Target, a RelE/ParE family toxin from a Mesorhizobium type II toxin-antitoxin system: MEHEVVFHPQAKVELEELYEHISERASPAIAWSFVAGIRDHCRSLSTFPARGTERTEIKPGLRIVGYRRTVSIAFAVENERVLILGIFYGGRNITPELFEERR

Starting binder, a nanobody: QVQLVESGGGLVQAGGSLRLSCAASGFISGVLIMAWYRQAPGKEREWVAAIEVIVDETRYADSVKGRFTISRDNAKNTVYLQMNSLKPEDTAVYYCNVRAGRRGRGAYDYWGQGTQVTVSA

This is the structural model for those sequences.
């Protein structure tokens, strides 16, 4: 059973910002490889999406998985899709306010 | 200095097809969007289609949905516009656009010189 992986507009913005951040500090090639890896990891949630840690206290249905110990991917599993709600780099504090408009 | 080069334009009869290509001559860091725009004589330049590169998602103007397909190759520096079921109102100069940098925060745009598409009745 496969779920469609859908990126929320804000998750796309966060990926773009991370690309720019890494590109400036390392190189465009390194930034692309890293960000493409995040995208591909998100897409792997199409199968076996009940991964990561449930964080219901932040938002009902929210799950978080890590990528390379530096990225947190926030997502929700819906009937036939996985909605990628956020991409958070470093030790960024993940709070309920971040998700108030992310549906 | 990076150059965008469009090709594939020309004259075609209504109902026909053309495939436009756009290639960058060098490296562009921070590419976020690859897009096609067009400008008919006496009209403002209008958006036609785009790829959001990181997530590889496509978007189309309502006037071309179902007829045009934007794509890119595995080399990642070339974008295509397949134009089918062409109409005289598709006649325009077609421009390749690459947007790099932070979207909505002072993004940098590269533009090609354009390729003419003429659709005769």
């Amino acid at each position: 059973m496969e779920h469609e992986v859908v990126f929320h507009p804000q998750a796309k913005v966060e990926l773009e910002e991370l690309y720019e951040h890494i590109s400036e500090r390392a190189s465009p090639a390194i930034a692309w490889s890293f960000v493409a890896g995040i995208r591909d990891h998100c897409r792997s949630l199409s199968t076996f999406p009940a991964r990561g840690t449930e964080r219901t206290e932040i938002k009902p249905g929210l799950r978080i998985v890590g990528y390379r110990r530096t990225v947190s991917i926030a997502f929700a599993v819906e009937n036939e899709r996985v909605l990628i709600l956020g991409i958070f780099y470093g030790g960024r504090n993940i709070t309920p306010e971040l998700f108030e408009e992310r549906r | 200095q990076v150059q965008l080069v469009e090709s594939g334009g020309g004259l075609v009869q209504a109902g026909g097809s053309l495939r436009l290509s756009c290639a960058a001559s060098g490296f562009i860091s921070g590419v976020l969007i690859m897009a096609w725009y067009r400008q008919a004589p006496g009209k403002e330049r209008e958006w036609v289609a785009a790829i959001e590169v990181i997530v590889d998602e496509t978007r189309y103007a309502d006037s071309v949905k179902g007829r045009f397909t934007i794509s890119r190759d595995n080399a990642k520096n070339t974008v295509y516009l397949q134009m089918n079921s062409l109409k005289p109102e598709d006649t325009a100069v077609y421009y390749c656009n690459v947007r790099a940098g932070r979207r909505g925060r002072g993004a940098y745009d590269y533009w090609g010189q354009g390729t003419q598409v003429t659709v005769s009745a």

The site is largely helical, with greasy patches (F7, L15, Y19, W32, V35) among charged residues (K12, E16, E20, E24, R39, R43). The nanobody meets it mainly through its CDR2 and CDR3 loops. Numbering is sequential along each chain, without an antibody scheme. All structures and binding effects here are computed, and none is measured.

## Mutant 1

Q: The binder changes L to F at position 32 (CDR1), E to D at 52 (CDR2) and R to Y at 105 (CDR3). L32 grazes target E20, E52 forms a salt bridge with target K12, and R105 has no lasting contact. Which binds more strongly, mutant or starting design?

A: The starting design is predicted to. The mutant has no reliable pose. The shorter aspartate may miss K12, but the changes cannot be judged separately.

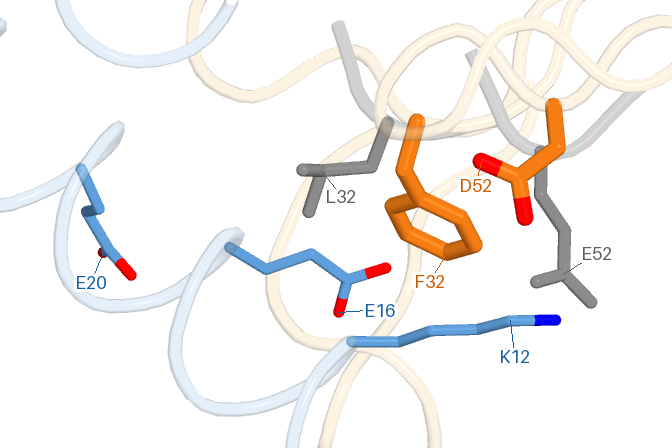
L to F at 32 and E to D at 52 near target K12, E16 and E20, with old side chains gray, new ones orange and target residues blue. Throughout, dashed lines are the polar contacts of just the one model drawn; some don't hold up in repeat predictions, and the text doesn't count them.

## Mutant 2

Q: Binder R103, in CDR3, only brushes target E20. Does R to S at position 103 gain or lose affinity?

A: Neither; predicted affinity is about the same, and the starting design stays. Serine brushes target S23 and E24, so one marginal contact seems as good as another.

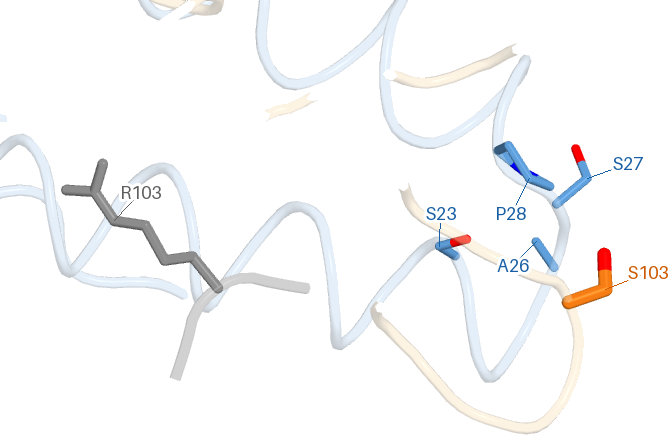
R to S at 103, overlaid near target S23, A26, S27 and P28.

## Mutant 3

Q: Take V to T at position 31, E to R at 52 and G to E at 101. Binder V31 has no stable contact, E52 pairs with target K12, and G101 skims target E20. Is affinity enhanced?

A: No, it is predicted to fall, and the complex cannot be placed with confidence. Arginine near K12 and glutamate near E20 could each cause repulsion, though neither is tested alone.

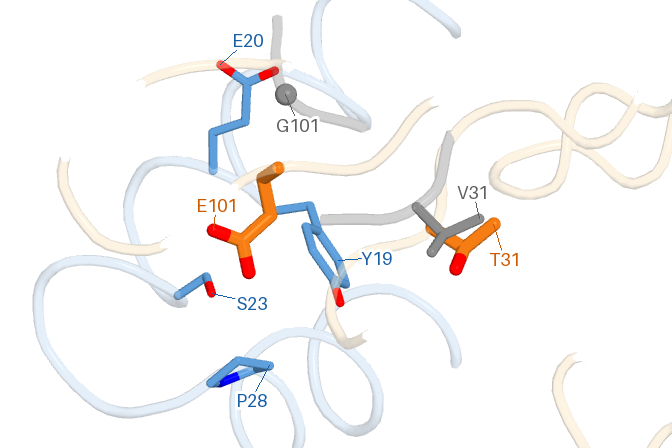
G to E at 101 and V to T at 31, overlaid near target Y19, E20, S23 and P28.

## Mutant 4

Q: Binder E57, in CDR2, also forms a salt bridge with target K12. How does E to Y at position 57 rank against the starting design?

A: The starting design is predicted to bind more strongly, and the mutant's pose is uncertain. Tyrosine cannot offset the lysine's charge, which suggests the acid matters.

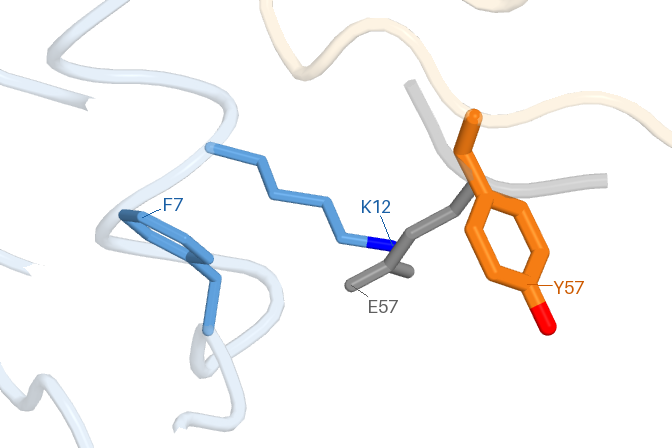
E to Y at 57 near target F7 and K12.

## Mutant 5

Q: Binder V31 makes no consistent contact. Does V to I at position 31 gain or lose affinity?

A: It gains predicted affinity and becomes the best design so far. I31 only grazes target W32, but CDR3 picks up contacts: R99 pairs with target E20, while R103 and the G104 backbone hydrogen-bond to the backbones of target A26 and E24, respectively. The larger side chain may act indirectly, by settling the loops.

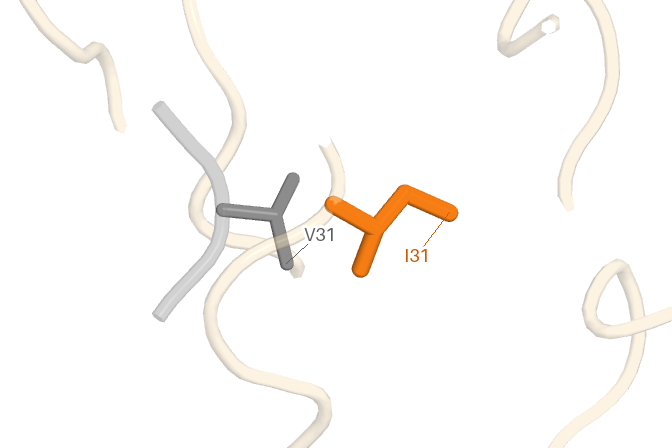
V to I at 31, with no target residue close enough to draw.

## Mutant 6

Q: Consider L to V at position 32, I to M at 54 and R to Q at 103. Binder L32 now rests on target Y19, I54 lies against target W32 and V35 with a backbone hydrogen bond to R39, and R103 bonds to target A26. Does affinity improve on the best design so far?

A: No, modelled affinity is diminished, and no dependable pose emerges. Each change disturbs a contact, so the cause is unresolved.

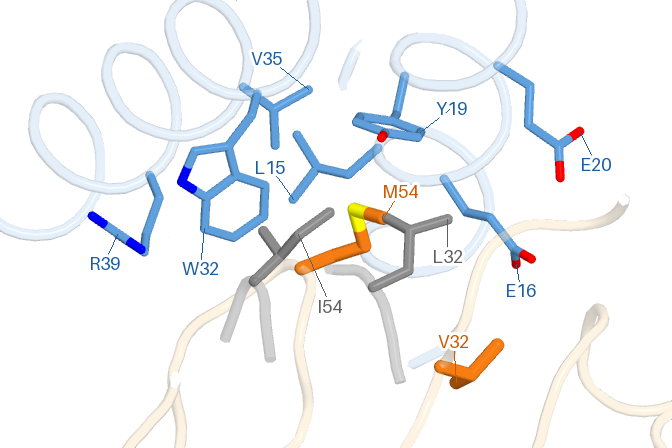
I to M at 54 and L to V at 32 near target L15, Y19, W32 and V35.

## Mutant 7

Q: Take V to A at position 53, V to F at 55 and G to L at 101. Binder V53 touches target W32. V55 touches target F7 and K12, with a backbone hydrogen bond to R43, and the G101 backbone bonds to target Y19. Which binds more strongly, this mutant or the best design so far?

A: The mutant is predicted to be far stronger, and all three changes carry forward. A53 keeps W32, F55 spreads across F7, K12, L15 and R39, and L101 covers Y19, E20 and S23. Binder I31 and I54 also engage Y19, and E57 settles against K12. Binder E52 and R99 lose their salt bridges, while binder R59 escapes the like charge of K12. Broader nonpolar packing probably drives the gain, though no single change can be credited from this mutant.

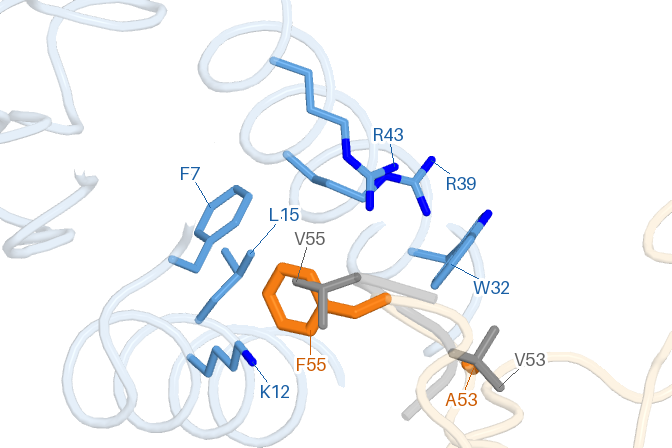
V to F at 55 and V to A at 53 near target F7, K12, L15 and W32.

## Mutant 8

Q: Binder F55 lies against target F7, K12, L15 and R39. Does F to I at position 55 gain or lose affinity?

A: It loses a great deal of predicted affinity. Isoleucine reverts to valine's contacts, touching F7 and K12 and bonding to R43 through its backbone. The ring's reach toward L15 and R39 likely matters more than greasiness alone.

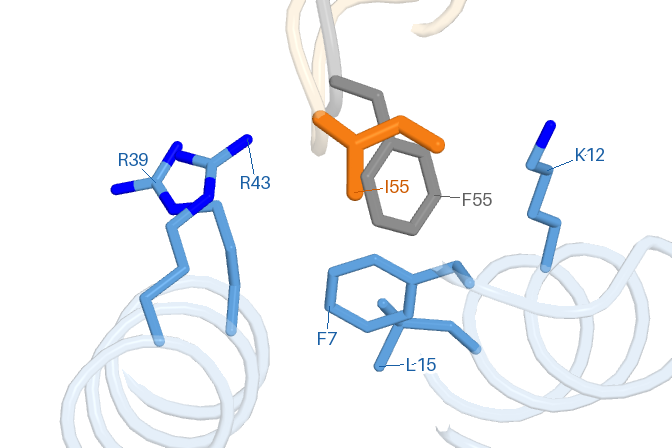
F to I at 55 near target F7, K12, L15, R39 and R43.

## Mutant 9

Q: Binder I54 nestles among target L15, E16, Y19 and V35, its backbone bonded to R39. Does I to R at position 54 enhance affinity?

A: No, predicted affinity falls sharply, and the pose is unreliable. A long, charged side chain probably fits badly in this mostly nonpolar hollow beside R39.

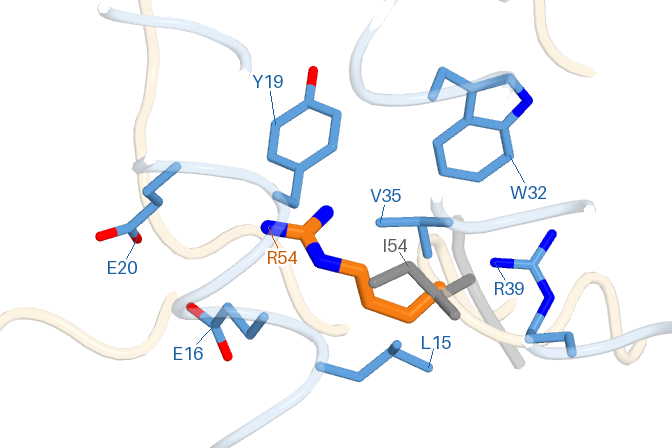
I to R at 54 near target L15, E16, Y19, V35 and R39.

## Mutant 10

Q: Binder G106, in CDR3, just reaches target E24. How does G to Y at position 106 rank against the best design so far?

A: The best design so far is predicted to bind much more strongly, and the mutant finds no convincing pose. So faint a contact does not explain this; the loop may need glycine's small size or flexibility.

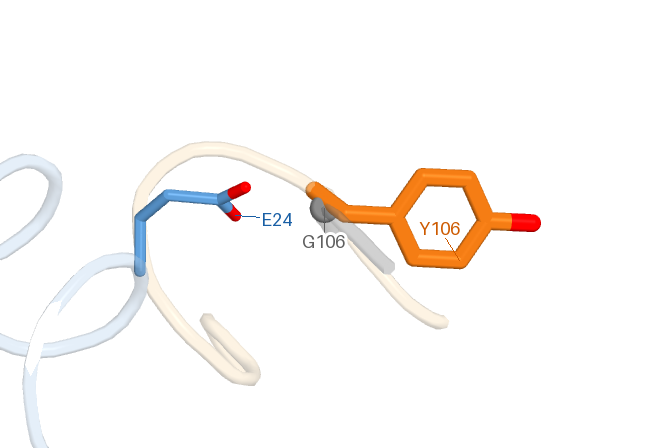
G to Y at 106, overlaid near target E24.

## Mutant 11

Q: Binder I54 fills the hollow lined by target L15, E16, Y19 and V35. Does I to Y at position 54 gain or lose affinity?

A: It is predicted to lose heavily, with no trustworthy pose. Tyrosine is uncharged yet fares poorly like arginine, so size and shape probably count here too.

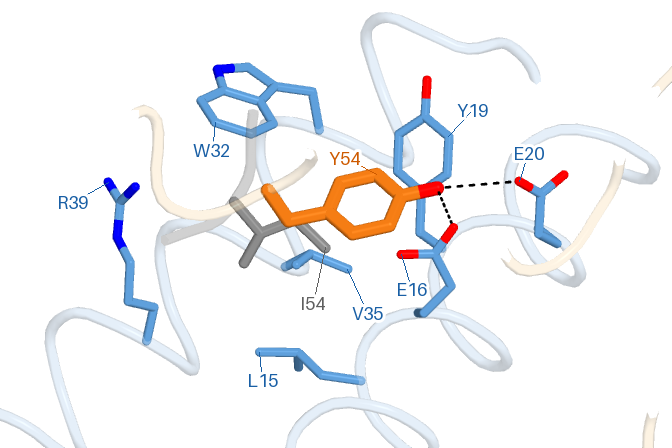
I to Y at 54 near target L15, E16, Y19 and V35.

## Mutant 12

Q: Combine A to M at position 53, I to Y at 54 and F to W at 55. Binder A53 touches target W32, I54 occupies its hollow, and F55 spans target F7, K12, L15 and R39. Is affinity enhanced?

A: No, computed affinity is greatly diminished, and placement is uncertain. Y54 alone is already costly, so this says little about methionine or tryptophan.

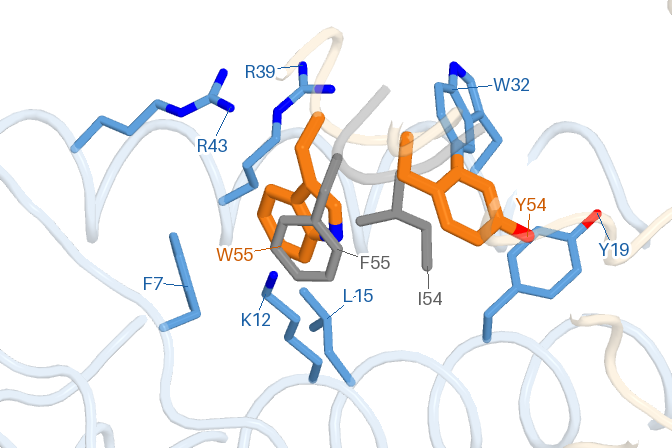
F to W at 55 and I to Y at 54 near target F7, L15, Y19 and W32.

## Mutant 13

Q: Binder L101 covers target Y19, E20 and S23. With L to P at position 101, which binds more strongly, the mutant or the best design so far?

A: The best design so far, by a wide predicted margin. Proline merely grazes E20, and binder R103 loses its hold on target A26. Proline likely both shrinks the contact surface and bends CDR3.

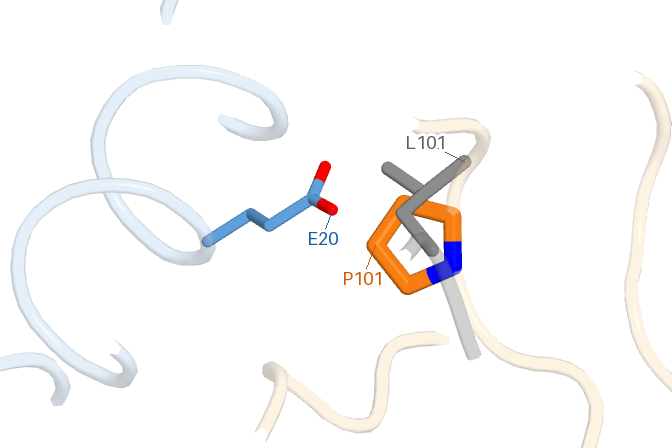
L to P at 101, overlaid near target E20.

## Mutant 14

Q: Take I to P at position 31, I to N at 54 and R to N at 103. The binder's I31 backbone bonds to target Y19, I54 fills its hollow, and R103 both bonds to and rests on target A26. Is affinity gained or lost?

A: Much is predicted to be lost, and no pose is well supported. Proline lacks a backbone NH and asparagine is polar for the hollow, but the effects cannot be separated.

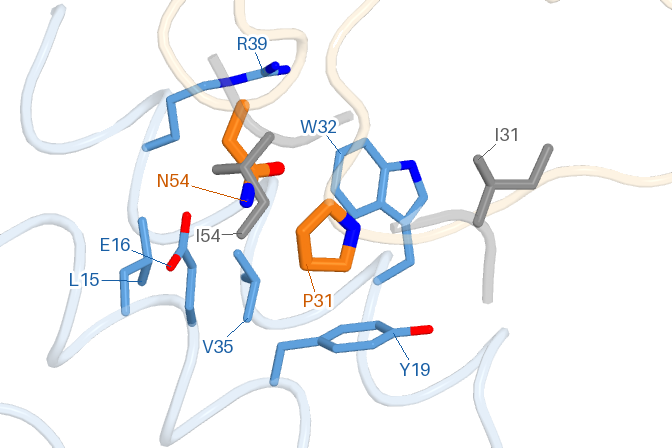
I to N at 54 and I to P at 31 near target L15, Y19, W32 and V35.

## Mutant 15

Q: Consider L to M at position 32, F to T at 55 and E to W at 57. Binder L32 touches target Y19, F55 spans the patch around target F7 and L15, and E57 pairs with target K12. Is affinity enhanced?

A: No, expected affinity drops steeply, and the binding mode is unclear. Removing either the ring at 55 or the acid at 57 hurts in earlier mutants, so both may contribute.

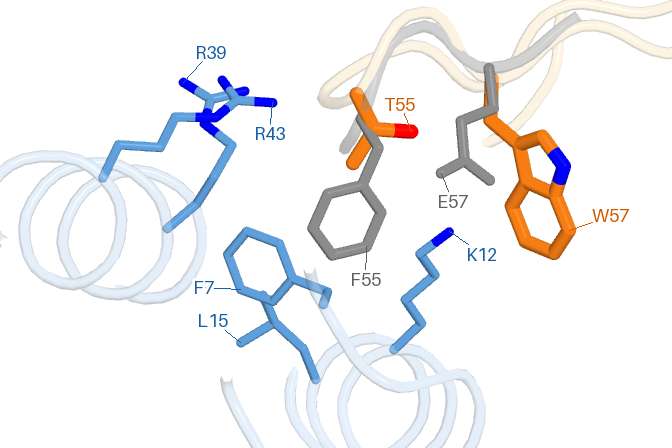
F to T at 55 and E to W at 57, overlaid near target F7, K12 and L15.

## Mutant 16

Q: Binder R102, originally salt-bridged to target E24, now only skims E24 and P28. How does R to V at position 102 rank against the best design so far?

A: The best design so far is predicted to be far stronger, and the mutant has no settled pose. The contacts do not account for this. Positive charge near the acidic helix, or loop shape, may matter.

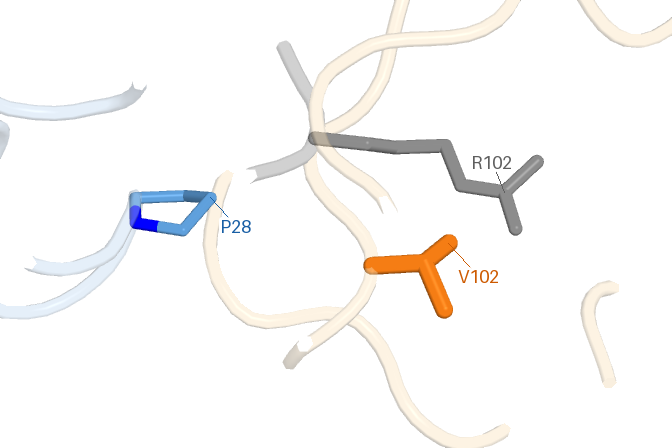
R to V at 102, overlaid near target P28.

## Mutant 17

Q: Binder L32 leans on target Y19. Does L to R at position 32 gain or lose affinity?

A: It gains predicted affinity and becomes the best design so far. Arginine keeps Y19, lies along target E16 and forms salt bridges with E16 and E20. Binder G104 regains its backbone bond to target E24, while F55 slips off R39. Arginine likely suits this spot because its stem packs while its tip reaches the acids.

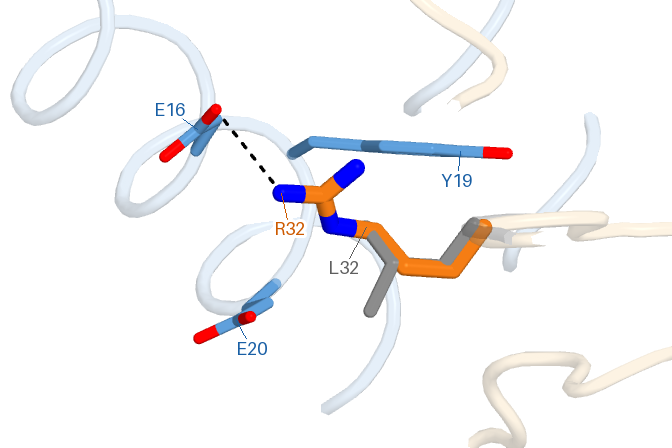
L to R at 32 near target E16, Y19 and E20.

## Mutant 18

Q: Take R to Y at position 32, F to S at 55 and R to K at 102. Binder R32 engages target E16, Y19 and E20, F55 touches target F7, K12 and L15, and R102 brushes target S23, E24 and P28. Is affinity enhanced?

A: No, predicted affinity is much lower, with no credible pose. Giving up both the salt bridges and the ring at 55 is a plausible cause, and lysine's effect is unknown.

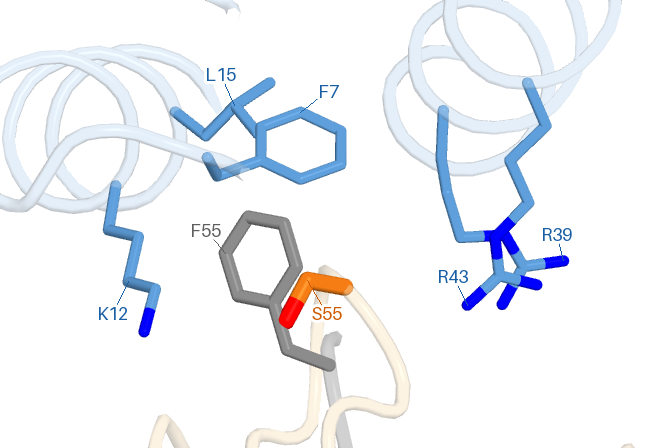
F to S at 55 near target F7, K12 and L15.

## What the target wants

The best design overall is mutant 17: QVQLVESGGGLVQAGGSLRLSCAASGFISGIRIMAWYRQAPGKEREWVAAIEAIFDETRYADSVKGRFTISRDNAKNTVYLQMNSLKPEDTAVYYCNVRALRRGRGAYDYWGQGTQVTVSA

It carries I31, R32, A53, F55 and L101, has a confidently modelled interface, and is predicted to bind far more strongly than the start.

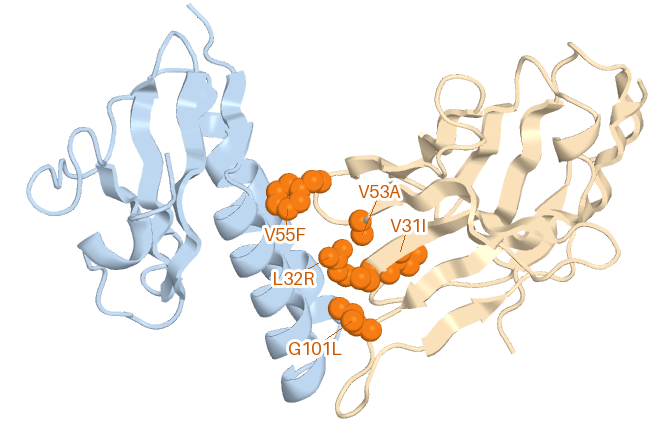
The final complex, with the target pale blue, the binder pale orange and the changed side chains as orange spheres.

The predictions favor a nonpolar core in CDR2: a compact aliphatic I54 among target L15, Y19 and V35, and an aromatic F55 over target F7, K12 and L15. In CDR3, L101 extends the packing across target Y19, E20 and S23. Around this core they favor complementary charges, with binder R32 facing E16 and E20 and binder E57 facing K12. Isoleucine at 31 is preferred to valine, perhaps for loop support, and hydrogen bonds from binder G30, I31, R103 and G104 help hold the edges.

The predictions argue against arginine or tyrosine at 54, a smaller side chain such as isoleucine at 55, tyrosine at 57 and proline at 101. They also favor keeping R102 and G106, since even lightly touching loop residues can be costly to replace.